# Substitutions in an antibody Fv against excinuclease ABC subunit C

The target was excinuclease ABC subunit C from the Bacteroidota/Chlorobiota group: MNYFTYIIQSESTEKLYIGQTNNIQNRLLQHNSDISLSTKNKGPWKILFVKGFESRTEAILPEKKLKAFKNKQRILRWIELNSP

The starting Fv, numbered sequentially along VH and along VL, was: VH: QVQLQQSDAELVKPGASVKISCKASGYTFSFNSMHWAKQKPEQGLEWIGYINPIVDEIKYNEKFKGKATLTADKSSSTAYMQLNSLTSEDSAVYFCKRYLFRHWGQGTTLTVSS VL: DIQMTQSPASLSVSVGETVTITCRASENINDWLAWYQQKQGKSPQLLVYAASLLKDGVPSRFSGSGSGTQYSLKINSLQSEDFGSYYCQHSKSFRLTFGGGTRLEIK

Here is the predicted structure of the unmutated complex.
Amino acid sequence: MNYFTYIIQSESTEKLYIGQTNNIQNRLLQHNSDISLSTKNKGPWKILFVKGFESRTEAILPEKKLKAFKNKQRILRWIELNSP
Amino acid sequence: QVQLQQSDAELVKPGASVKISCKASGYTFSFNSMHWAKQKPEQGLEWIGYINPIVDEIKYNEKFKGKATLTADKSSSTAYMQLNSLTSEDSAVYFCKRYLFRHWGQGTTLTVSS
Amino acid sequence: DIQMTQSPASLSVSVGETVTITCRASENINDWLAWYQQKQGKSPQLLVYAASLLKDGVPSRFSGSGSGTQYSLKINSLQSEDFGSYYCQHSKSFRLTFGGGTRLEIK
Repeated sequence: MNYFTYIIQSESTEKLYIGQTNNIQNRLLQHNSDISLSTKNKGPWKILFVKGFESRTEAILPEKKLKAFKNKQRILRWIELNSP
Repeated sequence: QVQLQQSDAELVKPGASVKISCKASGYTFSFNSMHWAKQKPEQGLEWIGYINPIVDEIKYNEKFKGKATLTADKSSSTAYMQLNSLTSEDSAVYFCKRYLFRHWGQGTTLTVSS
Repeated sequence: DIQMTQSPASLSVSVGETVTITCRASENINDWLAWYQQKQGKSPQLLVYAASLLKDGVPSRFSGSGSGTQYSLKINSLQSEDFGSYYCQHSKSFRLTFGGGTRLEIK
């Protein structure tokens, strides 16, 4: 699995961030180090969901679907249904 | 299927230390935080702390700093909690719990007796 | 840390009755609340997450509600298998905390 869809929660704001990456460890370190502009000053972050895929195209589809929900309860229900 | 298998019950003397294990299977261990909770007989649940293996982050409930030490071994998908300087107040069932709201270990009973 | 105040501490009720358990958070937890059932000698089992979402497989007689700092678990038409302990838990932050619990005893 070379590509990942992930969902993280801010401890300081409780808000969710949905992303895609080819290196989940480095990306999470960037979020927690306030390097990423979209999550800067909103850390620390905790992982709610990570799923790996064989291609970037596959990882982008759930990312787009989740972002389109714009609704925390729909996202959390999706996590419940799609987590191992 | 996800499983969190904890080590067997322990009977120890005051002043000793114990190390409780929680072996995870059915998911990628390093992607989720592992939480620990304490439950004394006929009492509620008390959060101890967590370890996040992917970024090597550990946080404790202030009450358990110095009492509990959390570690993880990614190669064996196992989280550990060591409890030090045991007293009768440490007698309890201890649970590991995956961060998400549904997966718990079966619990490890610790009895500290003279 | 966010304190969770749960009431009542215990109830003794008959099969068929409706019960409500409440949980108050010391600050707004914005629906980051779960309800668990725990049988004697067992680990807790998830009933409700996100304040009001029922976990798949949990009977529809259970329901969660509330917002902000005030949350409730309701059990309609209580069954004999519903006795045990119930706990709320927040996940607004990394530092999870639990309500004090409610022991539900069947008369």

All structures and binding effects described here were predicted by computation, and none was measured.

## VH Asn52 to Tyr, VL Lys92 to Arg

The first candidate had tyrosine in place of VH Asn52, which grazed target Ile47, and arginine in place of VL Lys92, which lay against target Glu14 and hydrogen-bonded through its backbone to Gln9. In the prediction, it seemed to bind more strongly than the starting design, and it became the incumbent, the basis for subsequent substitutions.

The tyrosine met target Leu28 and Lys46 and hydrogen-bonded to the Ile47 backbone, while the arginine bonded to the backbone of target Glu11 and Ser12. Longer reach at either position may have outweighed a lost hydrogen bond between VL Asn30 and target Glu14.

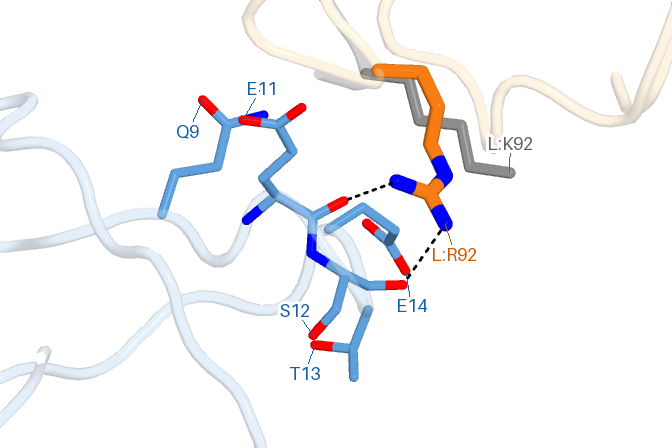
Arginine (orange) in place of VL Lys92 (gray), with target Gln9, Glu11, Ser12 and Glu14 in blue. Throughout, dashed lines are the polar contacts of just the one model drawn; the discussion ignores those that don't recur across predictions.

## VL Lys55 to Ser, VL Phe94 to Arg

Next came serine in place of VL Lys55, which brushed target Glu80, and arginine in place of VL Phe94, whose CDR-L3 ring nestled among target Gln9, Glu11, Pro44, Trp45 and Lys46. The result was predicted to be a far looser binder than the incumbent.

No reliable complex emerged to explain this, although arginine might sit poorly beside positively charged target Lys46.

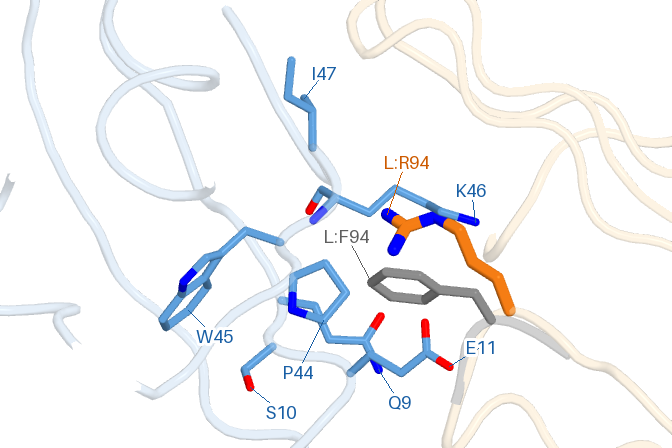
Arginine in place of VL Phe94, laid onto the incumbent's pose near target Glu11, Trp45 and Lys46.

## VH Tyr52 to His, VL Phe94 to Asn

Histidine in place of VH Tyr52 and asparagine in place of VL Phe94 changed two rings that leaned on target Lys46. This candidate showed far poorer predicted binding.

Both new residues contacted only target Ile47, and VH Ile54 lost the target helix at Gln25 and Leu28. The smaller, more polar side chains probably covered this surface less well.

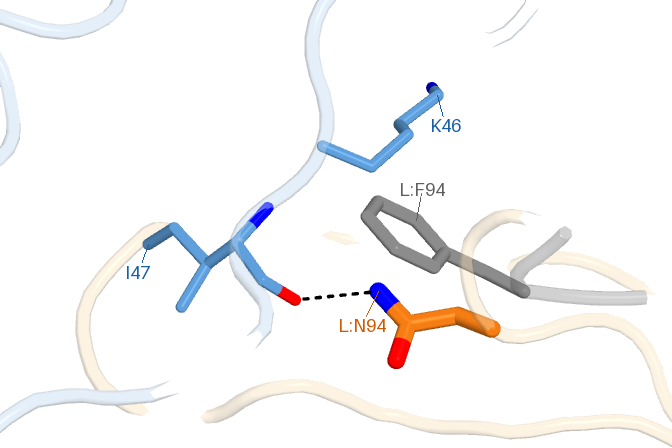
Asparagine in place of VL Phe94 near target Lys46 and Ile47, with the incumbent laid onto the new pose.

## VH Asn32 to Gln, VL Leu54 to Phe

Glutamine in place of VH Asn32 and phenylalanine in place of VL Leu54 altered residues that skimmed target Ile47 and Arg77, respectively. They produced modelled binding roughly equivalent to the incumbent's and were not kept.

Both side chains stayed peripheral, and small gains and losses elsewhere apparently cancelled.

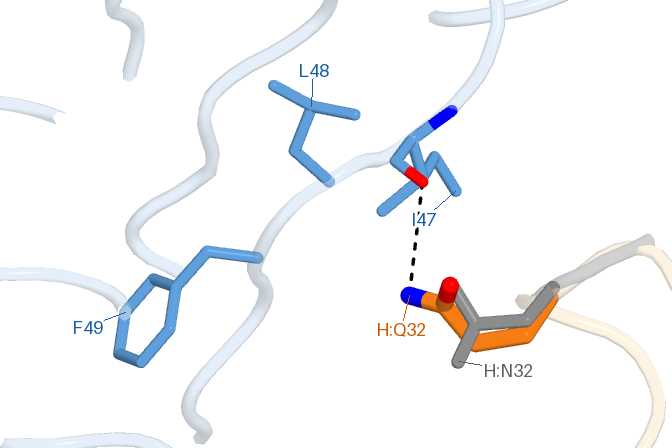
Glutamine in place of VH Asn32, beside target Ile47, Leu48 and Phe49.

## VH Tyr52 to Arg, VL Tyr49 to Glu

Arginine went in place of VH Tyr52, which spanned target Leu28, Lys46 and Ile47, and glutamate in place of VL Tyr49, a framework residue resting on target Arg77 and Glu80. With these, the computed affinity fell steeply.

The Fv could not be placed with confidence. Repulsion was a plausible cause, with arginine facing target Lys46 and glutamate facing target Glu80.

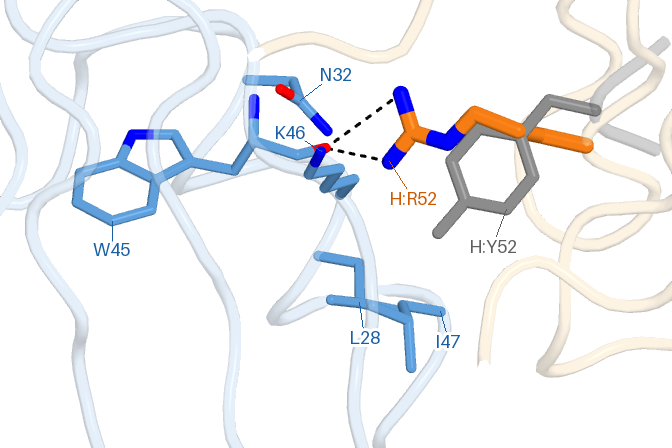
Arginine in place of VH Tyr52, with target Leu28, Lys46 and Ile47.

## VH Tyr99 to Ser, VL Asp31 to Glu

In CDR-H3, VH Tyr99 hydrogen-bonded to target Gln9 and lay across Lys46 and Leu48, whereas VL Asp31 hardly reached target Gln73. Introducing serine in place of the tyrosine and glutamate in place of the aspartate greatly lowered predicted binding.

The serine held no stable contact, the glutamate stayed marginal, and the Fv shifted, losing contacts with target Ile24, Leu28 and Pro84. The central ring may have helped seat the binder.

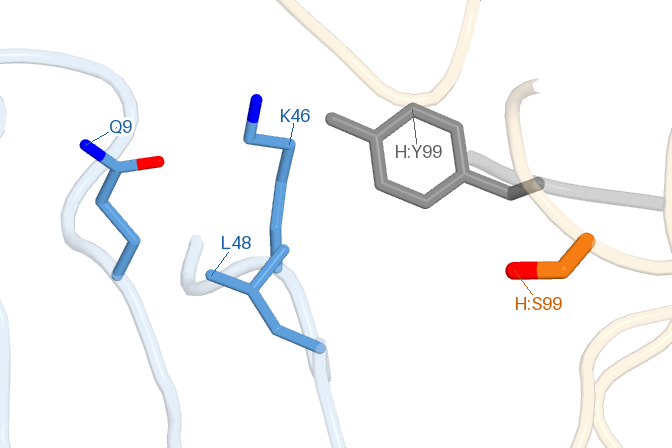
Serine in place of VH Tyr99, with target Gln9, Lys46 and Leu48.

## VH Phe31 to Met, VL Ser91 to Thr

This candidate carried methionine in place of VH Phe31, which covered target Ile24, Ile47 and Val50, and threonine in place of VL Ser91, whose backbone bonded to target Gln9. As modelled, it seemed to bind about as strongly as the incumbent, which stayed.

Those contacts survived, and VL Lys55 gained a salt bridge to target Glu80. Methionine presumably suited the aliphatic patch, and a backbone bond can tolerate a modest side-chain change.

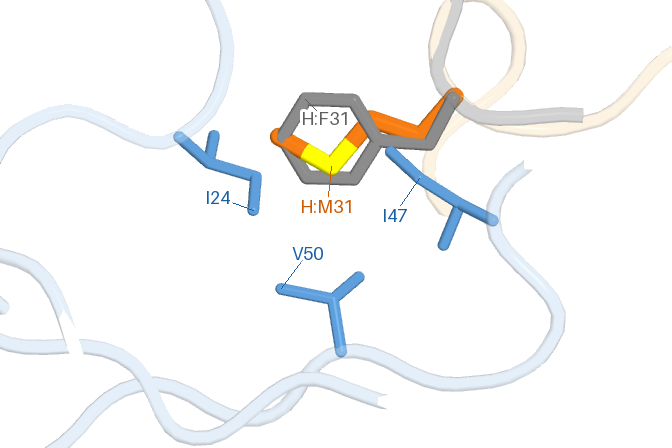
Methionine in place of VH Phe31, against target Ile24, Ile47 and Val50.

## VH Phe31 to Tyr, VL Phe94 to Gln

Tyrosine in place of VH Phe31, on that same patch, was evaluated with glutamine in place of VL Phe94, between the target segments bearing Glu11 and Trp45. The resulting Fv was predicted to be a much looser binder.

The tyrosine still found hydrophobic partners in target Phe4, Ile24 and Val50. The glutamine kept only target Glu11 and Lys46, and VL Ser91 lost its bond to target Gln9, making the VL substitution the likelier cause.

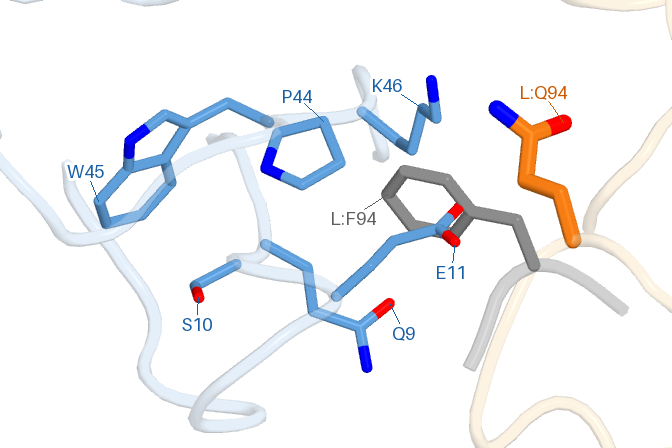
Glutamine in place of VL Phe94, with target Glu11, Pro44, Trp45 and Lys46.

## VH Arg98 to Gly, VL Tyr49 to Leu

Glycine stood in place of VH Arg98, which bonded to the backbone of target Pro84, and leucine in place of VL Tyr49, which covered target Arg77 and Glu80. The candidate showed much poorer computed binding.

Glycine made no lasting contact, leucine retained only target Glu80, and VH Arg102 lost its salt bridge to that glutamate. Either substitution could have loosened the hold on the target's C-terminal helix and tail.

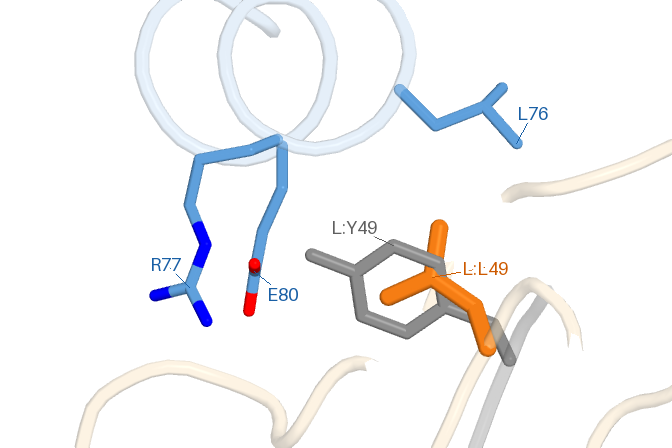
Leucine in place of VL Tyr49, beside target Leu76, Arg77 and Glu80.

## VH Asn32 to His, VL Asn30 to Ser

Histidine went in place of VH Asn32, at the edge of target Ile47, and serine in place of VL Asn30, which touched target Glu14 and bonded through its backbone to Lys72. Together they produced tighter predicted binding, and this candidate became the incumbent.

Serine preserved the old contacts, while histidine only skirted the target strand from Ile47 to Val50. Elsewhere, VH Tyr99 settled against target Gln9 and the VL Phe94 backbone bonded to target Glu11. Those gains had also appeared without benefit in the VH Gln32 candidate, so the contacts did not fully explain the improvement.

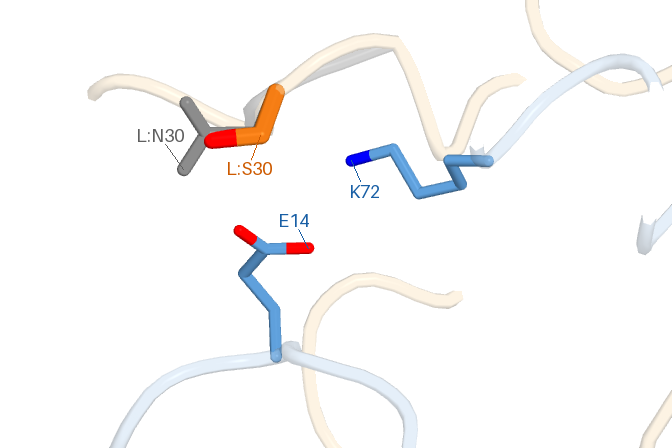
Serine in place of VL Asn30, with target Glu14 and Lys72.

## VL Leu53 to Gly, VL Phe94 to Trp

Glycine in place of VL Leu53, which rested on the target helix at Gln73 and Arg77, accompanied tryptophan in place of VL Phe94, now among target Ser10, Glu11, Pro44, Trp45 and Lys46. With this pair, predicted affinity fell sharply.

Glycine lost the helix. Tryptophan hydrogen-bonded to target Glu11 but gave up Ser10, Pro44 and Trp45, suggesting that it was too bulky for the niche. A new salt bridge from VL Arg92 to target Glu14 apparently could not compensate.

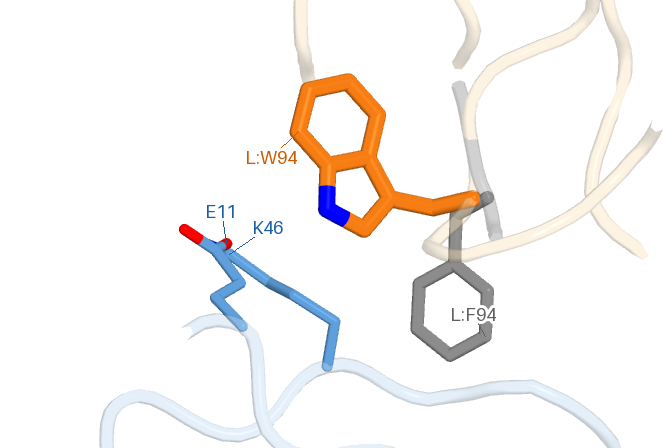
Tryptophan in place of VL Phe94 near target Glu11 and Lys46, with the incumbent laid onto the new pose.

## VL Leu53 to Ser, VL Phe94 to Val

The same helix contact and niche next received serine in place of VL Leu53 and valine in place of VL Phe94. Introducing them lowered modelled binding by a wide margin.

Serine scarcely reached target Gln73, valine kept only the backbone bond to target Glu11, and VH Tyr52 and VH Ile54 left target Leu28. Both replacements were probably too short to fill the vacated space.

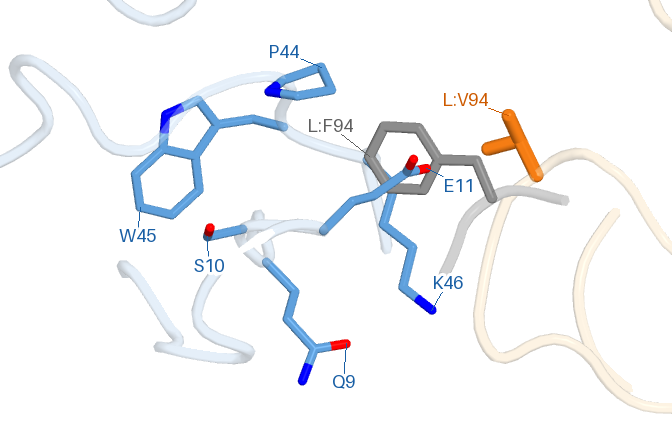
Valine in place of VL Phe94, with target Glu11, Pro44, Trp45 and Lys46.

## VH Phe101 to Glu, VL Ala50 to Tyr

This candidate had glutamate in place of VH Phe101, which lay on target Glu80, and tyrosine in place of VL Ala50, whose backbone bonded to target Gln73. In the prediction, it seemed to bind far less strongly than the incumbent.

No trustworthy arrangement was found, so repulsion from target Glu80 and crowding by the tyrosine remained conjectures.

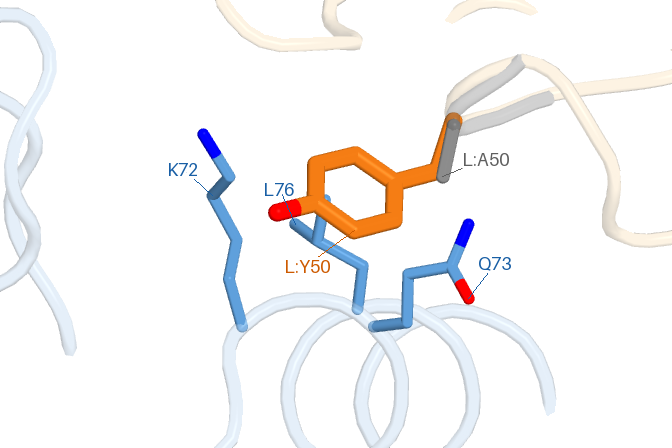
Tyrosine in place of VL Ala50, laid onto the incumbent's pose near target Lys72, Gln73 and Leu76.

## VH Tyr99 to Ser, VH Arg102 to Asn

Serine in place of VH Tyr99, the partner of target Gln9, Lys46 and Leu48, was evaluated with asparagine in place of VH Arg102, which salt-bridged target Glu80 and bonded to the Ser83 and Pro84 backbone. The result was a looser binder in the prediction.

Neither short side chain held the target, which probably explained the loss. Why it was milder than with the earlier VH Ser99 candidate was unclear, though new contacts from VH Tyr50 and VL Tyr49 may have helped.

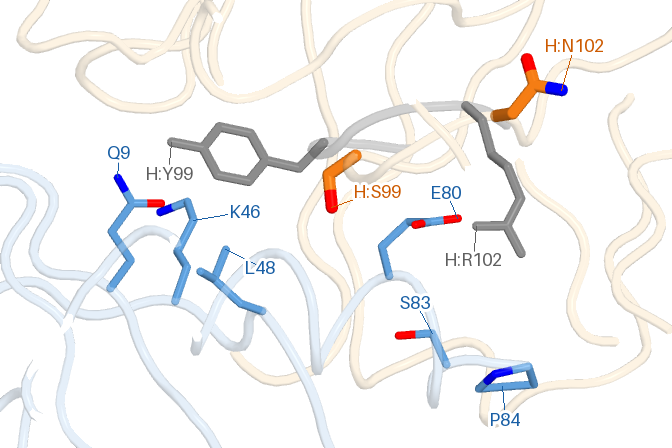
Serine in place of VH Tyr99 and asparagine in place of VH Arg102, with target Gln9, Lys46, Glu80 and Pro84.

## VH Tyr52 to Phe, VL Ser30 to Gly

Phenylalanine went in place of VH Tyr52, hydrogen-bonded to the target Ile47 backbone, and glycine in place of VL Ser30, which touched target Glu14. The candidate showed far poorer predicted binding.

The ring now lay on target Ile47 alone, away from Leu28 and Lys46, and glycine kept only its backbone bond to target Lys72. The tyrosine hydroxyl may have positioned the ring, although glycine could also have made CDR-L1 more flexible.

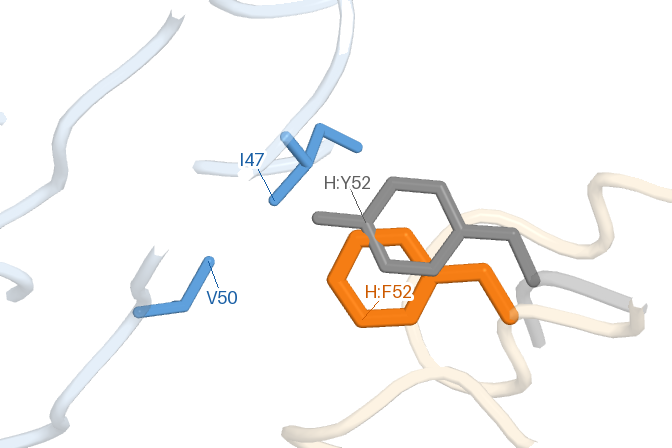
Phenylalanine in place of VH Tyr52 near target Ile47 and Val50, with the incumbent laid onto the new pose.

## VH Tyr52 to Trp, VL Asp56 to Lys

Tryptophan in place of VH Tyr52, on target Leu28, Lys46 and Ile47, came with lysine in place of VL Asp56, which grazed target Leu81. With these, the expected affinity fell.

Tryptophan covered target Leu28, Trp45, Lys46 and Ile47 but lacked the backbone hydrogen bond, and lysine stayed peripheral. Broader packing perhaps only partly replaced that bond.

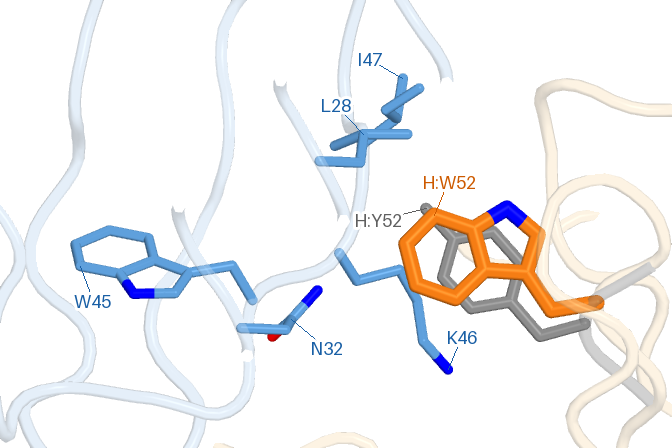
Tryptophan in place of VH Tyr52, with target Leu28, Trp45, Lys46 and Ile47.

## The final design and what the target wants

The best design carried histidine in place of VH Asn32, tyrosine in place of VH Asn52, serine in place of VL Asn30 and arginine in place of VL Lys92. Its interface was confidently modelled, and it was predicted to bind far better than the starting Fv.

Its sequence was: VH: QVQLQQSDAELVKPGASVKISCKASGYTFSFHSMHWAKQKPEQGLEWIGYIYPIVDEIKYNEKFKGKATLTADKSSSTAYMQLNSLTSEDSAVYFCKRYLFRHWGQGTTLTVSS VL: DIQMTQSPASLSVSVGETVTITCRASENISDWLAWYQQKQGKSPQLLVYAASLLKDGVPSRFSGSGSGTQYSLKINSLQSEDFGSYYCQHSRSFRLTFGGGTRLEIK

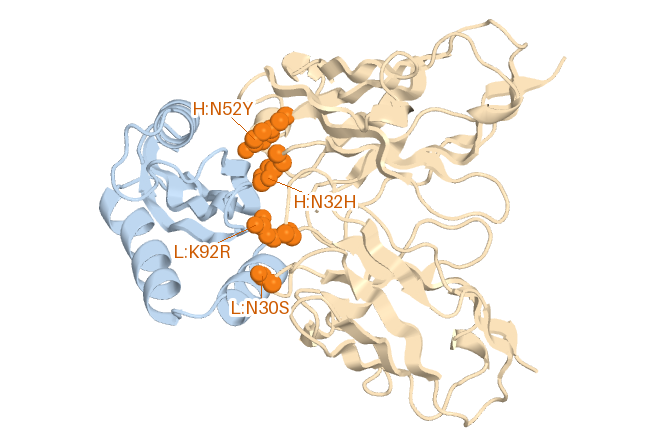
The final complex, with the target pale blue, the binder pale orange and the substituted side chains as orange spheres.

Because substitutions came in pairs, each position's role remained an inference. The predictions favored particular aromatics around target Lys46: phenylalanine at VL 94, tyrosine at VH 52 bonding to the target Ile47 backbone, and tyrosine at VH 99 bonding to target Gln9. Along the target's C-terminal helix they favored keeping the packing of VL Tyr49, VL Leu53 and VH Phe101, and the positive charge of VH Arg102. Near target Glu14 they favored arginine at VL 92 and serine at VL 30, beside VL Trp32, which made extensive contacts but was never varied. At the rim, histidine at VH 32 accompanied a gain, and VH 31 accepted either phenylalanine or methionine.

The predictions disfavored every replacement tried for VL Phe94 or VH Tyr52, even other aromatics. They also argued against trimming contact residues to glycine, shrinking VH Tyr99 or VL Leu53 to serine, and setting like charges against target Lys46 or Glu80.